Designing an antibody against a Rubrivirga CSD domain-containing protein

The target is a CSD domain-containing protein from Rubrivirga, possibly a single domain of it: MIKGTITQFDARRGTGFVRHHRGDHGIPFSLRHAADHDLAHGDAVEFTVRGGKAGVAAHGVRRVRATS

The starting antibody Fv, with heavy and light chains each numbered sequentially: VH: EVQLQQSGPELVKPGASVKMSCKASGYTFTDYWMHWVKQKPGQGLEWIGYIEPKNGNTKYNEKFKGKATLTSDKSSSTAYMELSSLTSEDSAVYYCARLGLDNYWGQGTLVTVSA VL: DIVMTQSPATLSVTPGDRVSLSCRASQSVEQGLHWYRQKSHESPRLLIKYISILDSGIPSRFSGSGSGSDFTLSINSVEPEDVGVYYCQNTDQLPFTFGSGTKLEIK

Computed backbone of the complex, before any changes:
């Protein structure tokens, strides 16, 4: 899973962007493909990247949780 | 059209410093990081570091700390790299590059360090 | 630092051949693996991002696969224009190290 931060989130549409922690670009995501549904701007998340003719998108977006 | 135009070749003596430029056009300079990459003649690519033009923050490959200094000027959309205390090991082509979902590379700046 | 090991160092092929280039990371880079081609006297060009996503304008004969630490770039029918040096790059962890390269030659 890639790590990043939610930089934009439209709660009405259920869509937003995650920024790869080692990149300068936002990757679009939708709650339809997210693992967590209570996401918000500024959340630390992990995700996978998928692509197609329409471009790249983040899938399986979930909040990074403390372990121990 | 995104373009990264780098400054011309440099012939310099050991112990000197050189500062090269990378002028960006065709996009909002402050929205993207600028990376720098070294390539010695006939050899592979080495990542030097990046600068965030928005805020001036930098990250360096530890190998290049103390050797390379990255800066930028928002008003001219230009990124700079200065190399100090030059030796023959610094003779290389140096690229600037915007490395995101889309990739753009400058044409390279040849630095030759000769006694 | 993550070491990116490419093999073979040189690959000599005939146009039309199917080829596979290997890249192995010393630690997992997750999906942060990109492939570049550098033709003689040119800047590198991005071919494949995030293991398997072709960059815009890259022919469909190119493909990428793998996971974690073992990756493959494949060309299903090599063309003369594919001559060059191919590099993989770790983009997951600093420093963003490149592989040593695989030179593709036409024989």
């Amino acid at each position: 899973m890639i790590k990043g931060t939610i930089t934009q989130f439209d709660a009405r549409r259920g869509t937003g962007f995650v920024r790869h922690h080692r990149g300068d670009h936002g990757i679009p995501f939708s709650l339809r493909h997210a693992a967590d549904h209570d996401l918000a701007h500024g959340d630390a998340v992990e995700f996978t990247v998928r692509g197609g003719k329409a471009g790249v998108a983040a899938h399986g977006v979930r909040r990074v949780r403390a372990t121990s | 059209e995104v373009q990264l135009q780098q400054s011309g070749p440099e012939l310099v003596k050991p112990g000197a410093s050189v500062k090269m430029s990378c002028k960006a056009s065709g996009y909002t300079f402050t929205d993207y990081w600028m990376h720098w990459v070294k390539q010695k003649p006939g050899q592979g690519l080495e990542w030097i570091g990046y600068i965030e033009p928005k805020n001036g923050n930098t990250k360096y490959n530890e190998k290049f700390k103390g050797k390379a200094t990255l800066t930028s000027d928002k008003s001219s959309s230009t990124a700079y790299m200065e190399l100090s205390s030059l030796t023959s090991e610094d003779s290389a082509v140096y690229y600037c590059a915007r490395l995101g979902l889309d990739n753009y590379w400058g044409q390279g700046t040849l630095v030759t360090v000769s006694a | 630092d993550i070491v990116m090991t490419q093999s073979p160092a040189t690959l000599s092929v005939t146009p039309g051949d199917r080829v596979s280039l290997s890249c192995r990371a010393s630690q997992s880079v997750e999906q942060g693996l990109h492939w570049y081609r550098q033709k003689s006297h040119e800047s590198p060009r991005l071919l494949i991002k995030y293991i398997s996503i072709l960059d815009s304008g890259i022919p469909s004969r190119f493909s990428g696969s793998g996971s974690g630490s073992d990756f493959t770039l494949s060309i299903n029918s090599v063309e003369p224009e594919d001559v060059g040096v191919y590099y993989c790059q770790n983009t997951d962890q600093l420093p963003f190290t490149f592989g040593s390269g695989t030179k593709l030659e036409i024989k």

Every structure and binding effect described here is a computer prediction, not a measurement.

1. The first candidate puts phenylalanine in place of heavy Leu99, isoleucine in place of heavy Leu101 and phenylalanine in place of light Tyr50. It is predicted to bind far worse than the starting design. Leu99 only grazes target Asp24, Leu101 rests against target His25 and Val56, and Tyr50 lies on target Ile2 and Val49. The mutant has no reliable docking position, and this comparison cannot single out the cause.

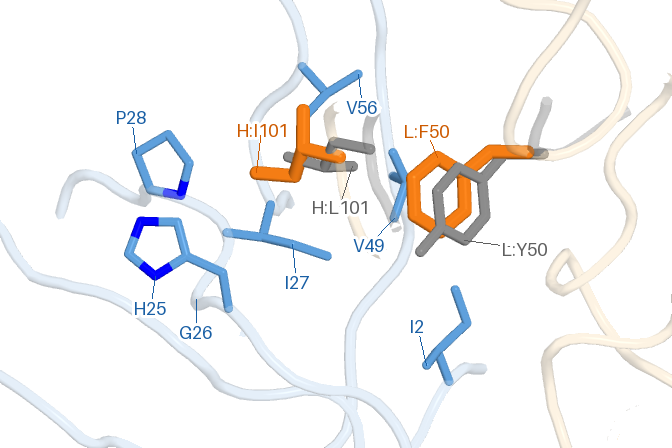
Phenylalanine for light Tyr50 and isoleucine for heavy Leu101 near target Ile2, His25, Val49 and Val56, with old side chains gray, new ones orange and target residues blue. Here and below, any dashes link polar atoms that lie close in one sampled model; only those that persist from model to model count as bonds in the text.

2. With only phenylalanine in place of light Tyr50, predicted binding is about the same, and the starting design remains the current lead. The ring still sits on target Ile2 and Val49, but the hydrogen bond to target His25 is gone. The hydroxyl seems dispensable, which points to the heavy chain mutations, or the combination, as the first candidate's problem.

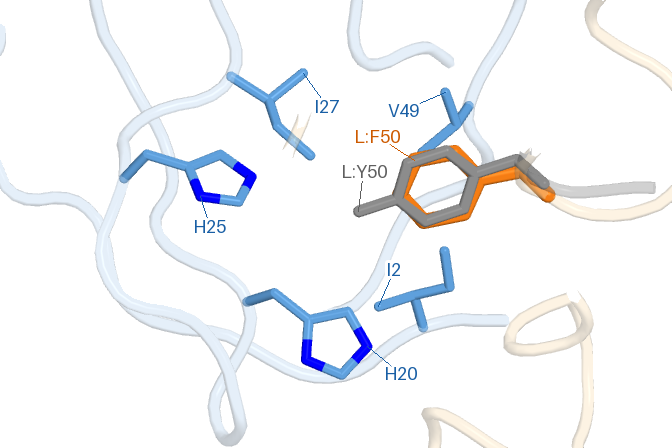
Phenylalanine in place of light Tyr50, near target Ile2, His25 and Val49.

3. Valine in place of light Gln31 has a strongly negative predicted effect. This CDR-L1 glutamine lies against target Ile2, Thr48 and Val49 and hydrogen bonds to the Val49 backbone. Valine is shorter and its side chain cannot make that bond, which may be why no convincing complex emerges.

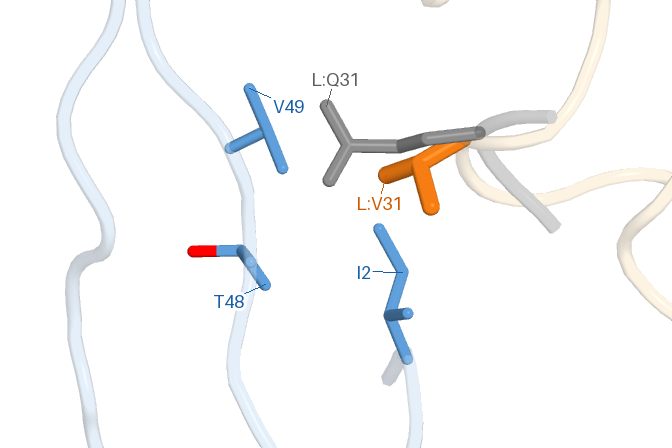
Valine in place of light Gln31, beside target Ile2, Thr48 and Val49.

4. Three light chain mutations come together: asparagine in place of Gly32, aspartate in place of Ser52 and glutamate in place of Gln93. The candidate is predicted to bind better and becomes the current lead. None of the old residues has a steady contact with the target. Now Asn32 touches and hydrogen bonds to target His20, Glu93 forms a salt bridge with target Arg22, and Asp52 still has no consistent partner. The new polar pairings plausibly help, but no single mutation can take the credit.

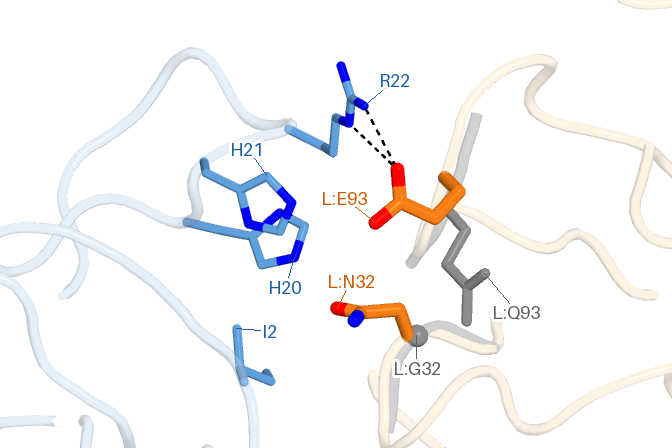
Asparagine for light Gly32 and glutamate for light Gln93, with target Ile2, His20, His21 and Arg22.

5. The current lead, given valine in place of light Tyr50, is predicted to bind much worse. In that lead, the CDR-L2 tyrosine covers target Ile2 and Val49, while the mutant finds no dependable placement. Valine is hydrophobic, but probably too small to span the same patch.

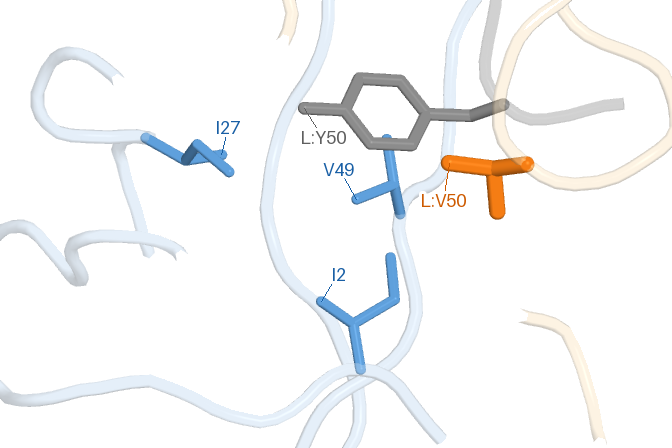
Valine in place of light Tyr50, near target Ile2, Ile27 and Val49.

6. For glutamate in place of heavy Trp33, the predicted effect is sharply negative. The CDR-H1 tryptophan lies along the target loop of Arg22, Gly23 and Asp24, with a backbone hydrogen bond to Asp24. The mutant cannot be docked with confidence. Glutamate removes a broad flat surface and brings a negative charge near Asp24, and either could hurt.

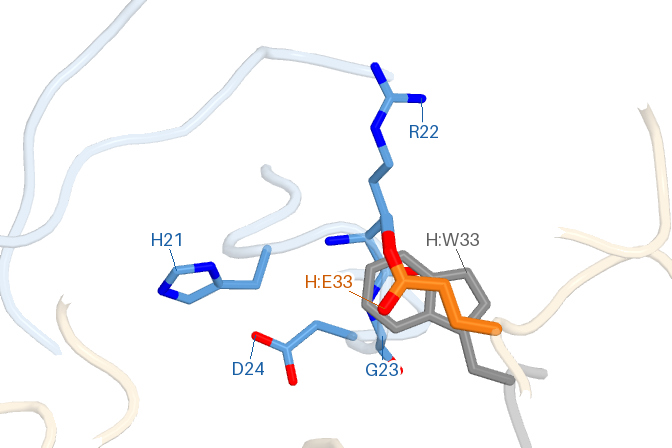
Glutamate in place of heavy Trp33, alongside target Arg22, Gly23 and Asp24.

7. Leucine in place of light Tyr50 is predicted to bind far worse. No trustworthy arrangement replaces the ring's contact with target Ile2 and Val49. Leucine is larger than valine and also nonpolar, so the site appears to need an aromatic shape as well as hydrophobicity.

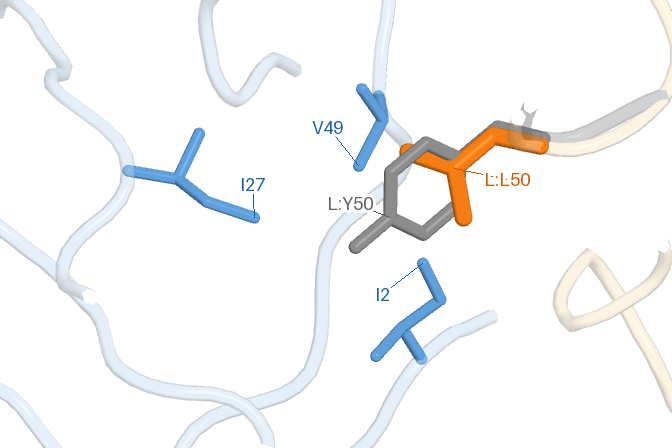
Leucine in place of light Tyr50, laid onto the earlier design's pose near target Ile2, Ile27 and Val49.

8. Arginine in place of light Tyr50 gives a large negative predicted effect. The binding position becomes uncertain. Arginine has reach, but a flexible, charged side chain is probably a poor substitute for a rigid ring against the nonpolar target residues Ile2 and Val49.

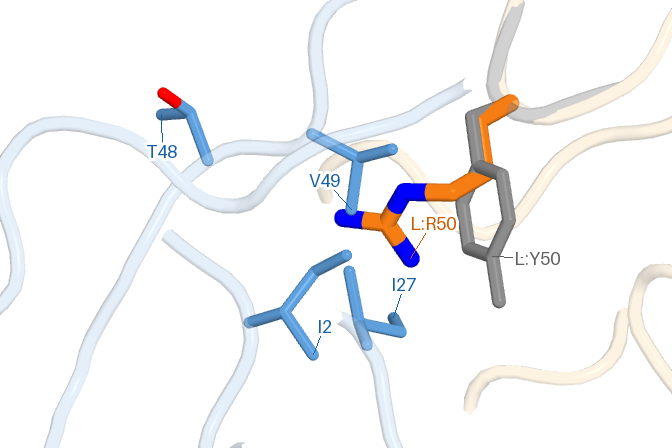
Arginine in place of light Tyr50, laid onto the earlier design's pose near target Ile2, Thr48 and Val49.

9. Valine in place of light Gln31 returns, this time in the current lead, and is predicted to bind much worse. Here the glutamine touches target Ile2 and Val49 and retains its bond to the Val49 backbone. Without it, the complex is again poorly defined, so the contacts added by candidate 4 apparently cannot compensate.

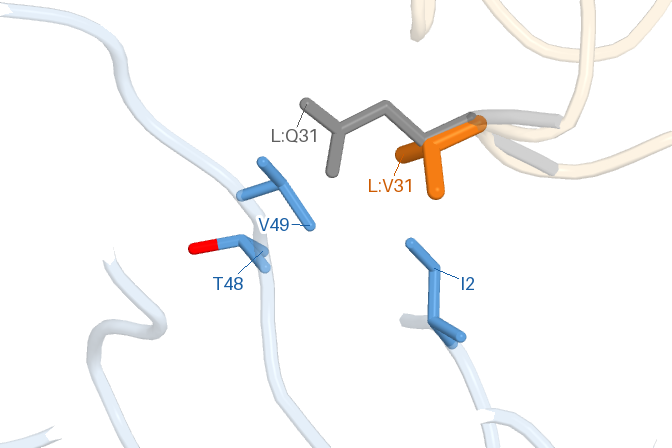
Valine in place of light Gln31, laid onto the earlier design's pose beside target Ile2, Thr48 and Val49.

10. Phenylalanine in place of heavy Tyr32 leaves predicted binding essentially unchanged, and the current lead stays. Either ring leans on target Asp24, suggesting that the hydroxyl adds little. The salt bridge between light Glu93 and target Arg22 disappears without an evident cost, a reason not to credit it alone for candidate 4.

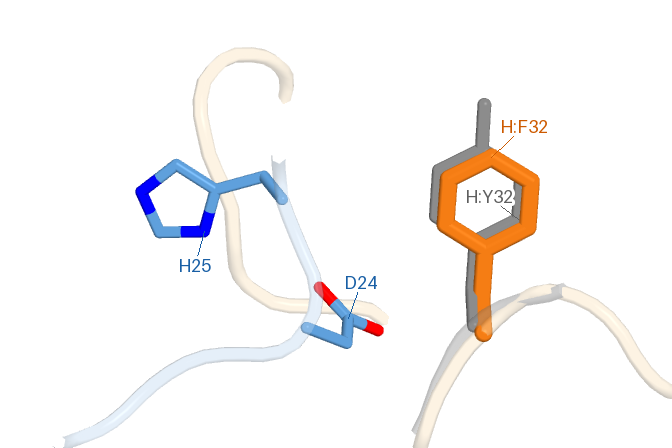
Phenylalanine in place of heavy Tyr32, next to target Asp24 and His25.

11. This candidate has threonine in place of heavy Leu101, asparagine in place of light Tyr50 and leucine in place of light Ile53. The predicted effect is heavily negative. In the current lead, Leu101 meets target His25 and Val56, Tyr50 meets target Ile2 and Val49, and Ile53 meets target Val49, Arg50, Gly51 and Val56. The mutant has no credible docked structure. Losing the ring at light position 50 could be enough, so the other two mutations cannot be judged separately.

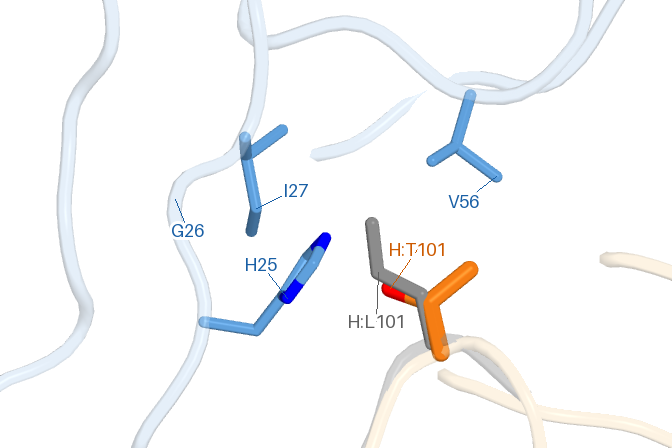
Threonine in place of heavy Leu101, laid onto the earlier design's pose near target His25, Gly26, Ile27 and Val56.

12. With tyrosine in place of heavy Trp33, the antibody is predicted to bind worse. The smaller ring still touches target Asp24 but gives up target Arg22 and Gly23 and the backbone hydrogen bond. Elsewhere, light Asn32 loses its bond to target His20, light Tyr50 leaves target Ile2, and light Glu93 loses its salt bridge. Heavy His35 gains a bond to target Asp24 and light Lys49 reaches target Val56, apparently too little in return. Tryptophan's larger ring may help seat the whole interface.

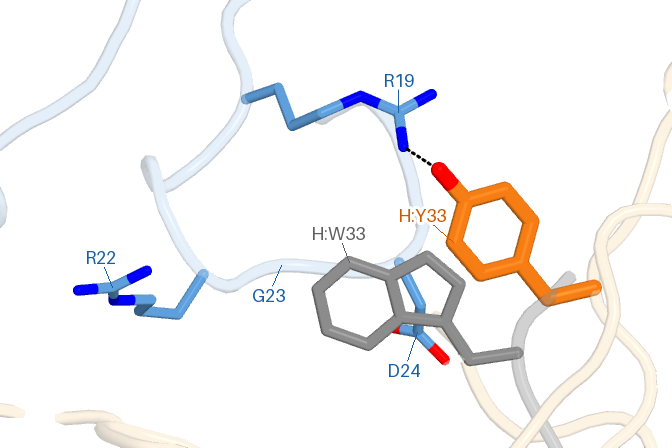
Tyrosine in place of heavy Trp33, with target Arg19, Arg22, Gly23 and Asp24.

13. Histidine in place of light Leu94 has a positive predicted effect and joins the current lead. Both side chains at this CDR-L3 position lie against target Arg22, so the contacts do not explain the gain. A flat, polar ring may simply suit arginine better than leucine does.

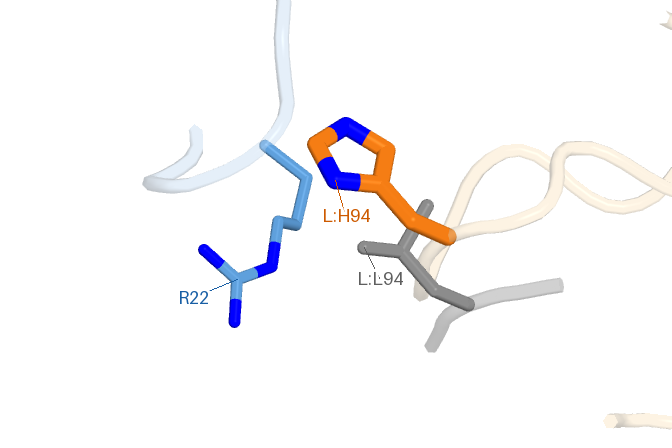
Histidine in place of light Leu94, next to target Arg22.

14. Tyrosine in place of light Phe96 is predicted to bind better, making this candidate the current lead. Where phenylalanine only rests against target Arg22, tyrosine hydrogen bonds to its backbone. Light His94 also gains a bond to that backbone, while light Asn32 stops pressing against target His20. Unlike the hydroxyls removed earlier, this one seems to matter, perhaps by securing the target loop.

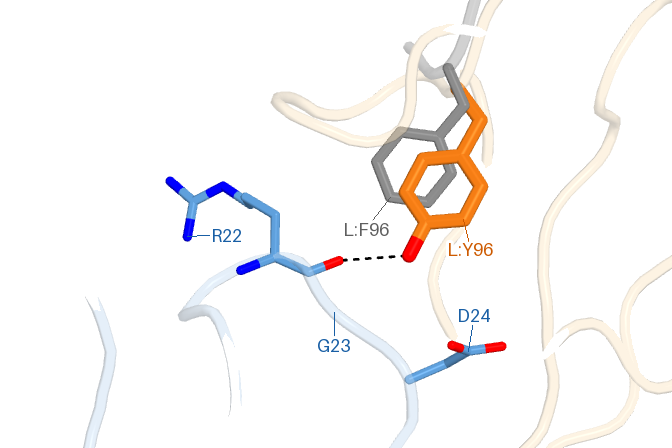
Tyrosine in place of light Phe96, near target Arg22, Gly23 and Asp24.

15. For threonine in place of light Asp92, the predicted effect is negative, so the current lead stands. Aspartate hydrogen bonds to target His20, whereas threonine only brushes target His20 and Arg22. The carboxylate is probably the better partner for the histidine.

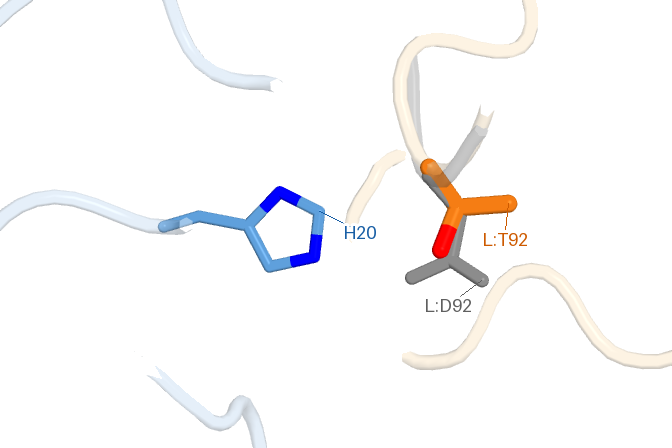
Threonine in place of light Asp92, beside target His20.

Candidate 14 is the best overall, with a confidently modelled interface and far better predicted binding than the starting design. It keeps the original heavy chain and carries the light chain mutations Asn32, Asp52, Glu93, His94 and Tyr96. Its sequence is: VH: EVQLQQSGPELVKPGASVKMSCKASGYTFTDYWMHWVKQKPGQGLEWIGYIEPKNGNTKYNEKFKGKATLTSDKSSSTAYMELSSLTSEDSAVYYCARLGLDNYWGQGTLVTVSA VL: DIVMTQSPATLSVTPGDRVSLSCRASQSVEQNLHWYRQKSHESPRLLIKYIDILDSGIPSRFSGSGSGSDFTLSINSVEPEDVGVYYCQNTDEHPYTFGSGTKLEIK

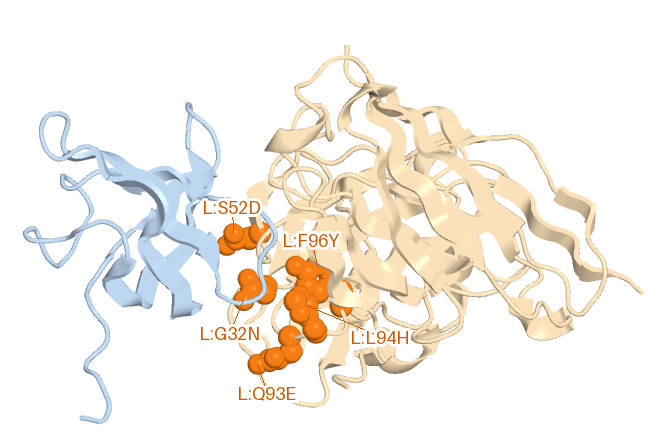
The whole final complex, with the target pale blue, the antibody pale orange and side chains that differ from the start as orange spheres.

Against the target's nonpolar patch of Ile2, Val49 and Val56, the predictions favor an aromatic ring at light position 50, either tyrosine or phenylalanine, and glutamine at light position 31 to bond with the Val49 backbone. Heavy Leu101 and light Ile53 add hydrophobic contact around target Val56, though neither is tested alone.

Along the target's stretch from His20 to Asp24, they favor polar partners in CDR-L3: light Asp92 for His20, and light His94 and Tyr96 for the Arg22 backbone. Light Glu93 pairs with the Arg22 charge, although its individual value is uncertain. Tryptophan is the preferred residue tested at heavy position 33, even though it touches only target Asp24 in the final model, where heavy His35 supplies a hydrogen bond to the same residue.

The predictions argue against non-aromatic residues at light position 50, valine at light 31, threonine at light 92, and glutamate or tyrosine at heavy 33. They favor preserving the rings and the glutamine while adding polar contacts around target His20 and Arg22.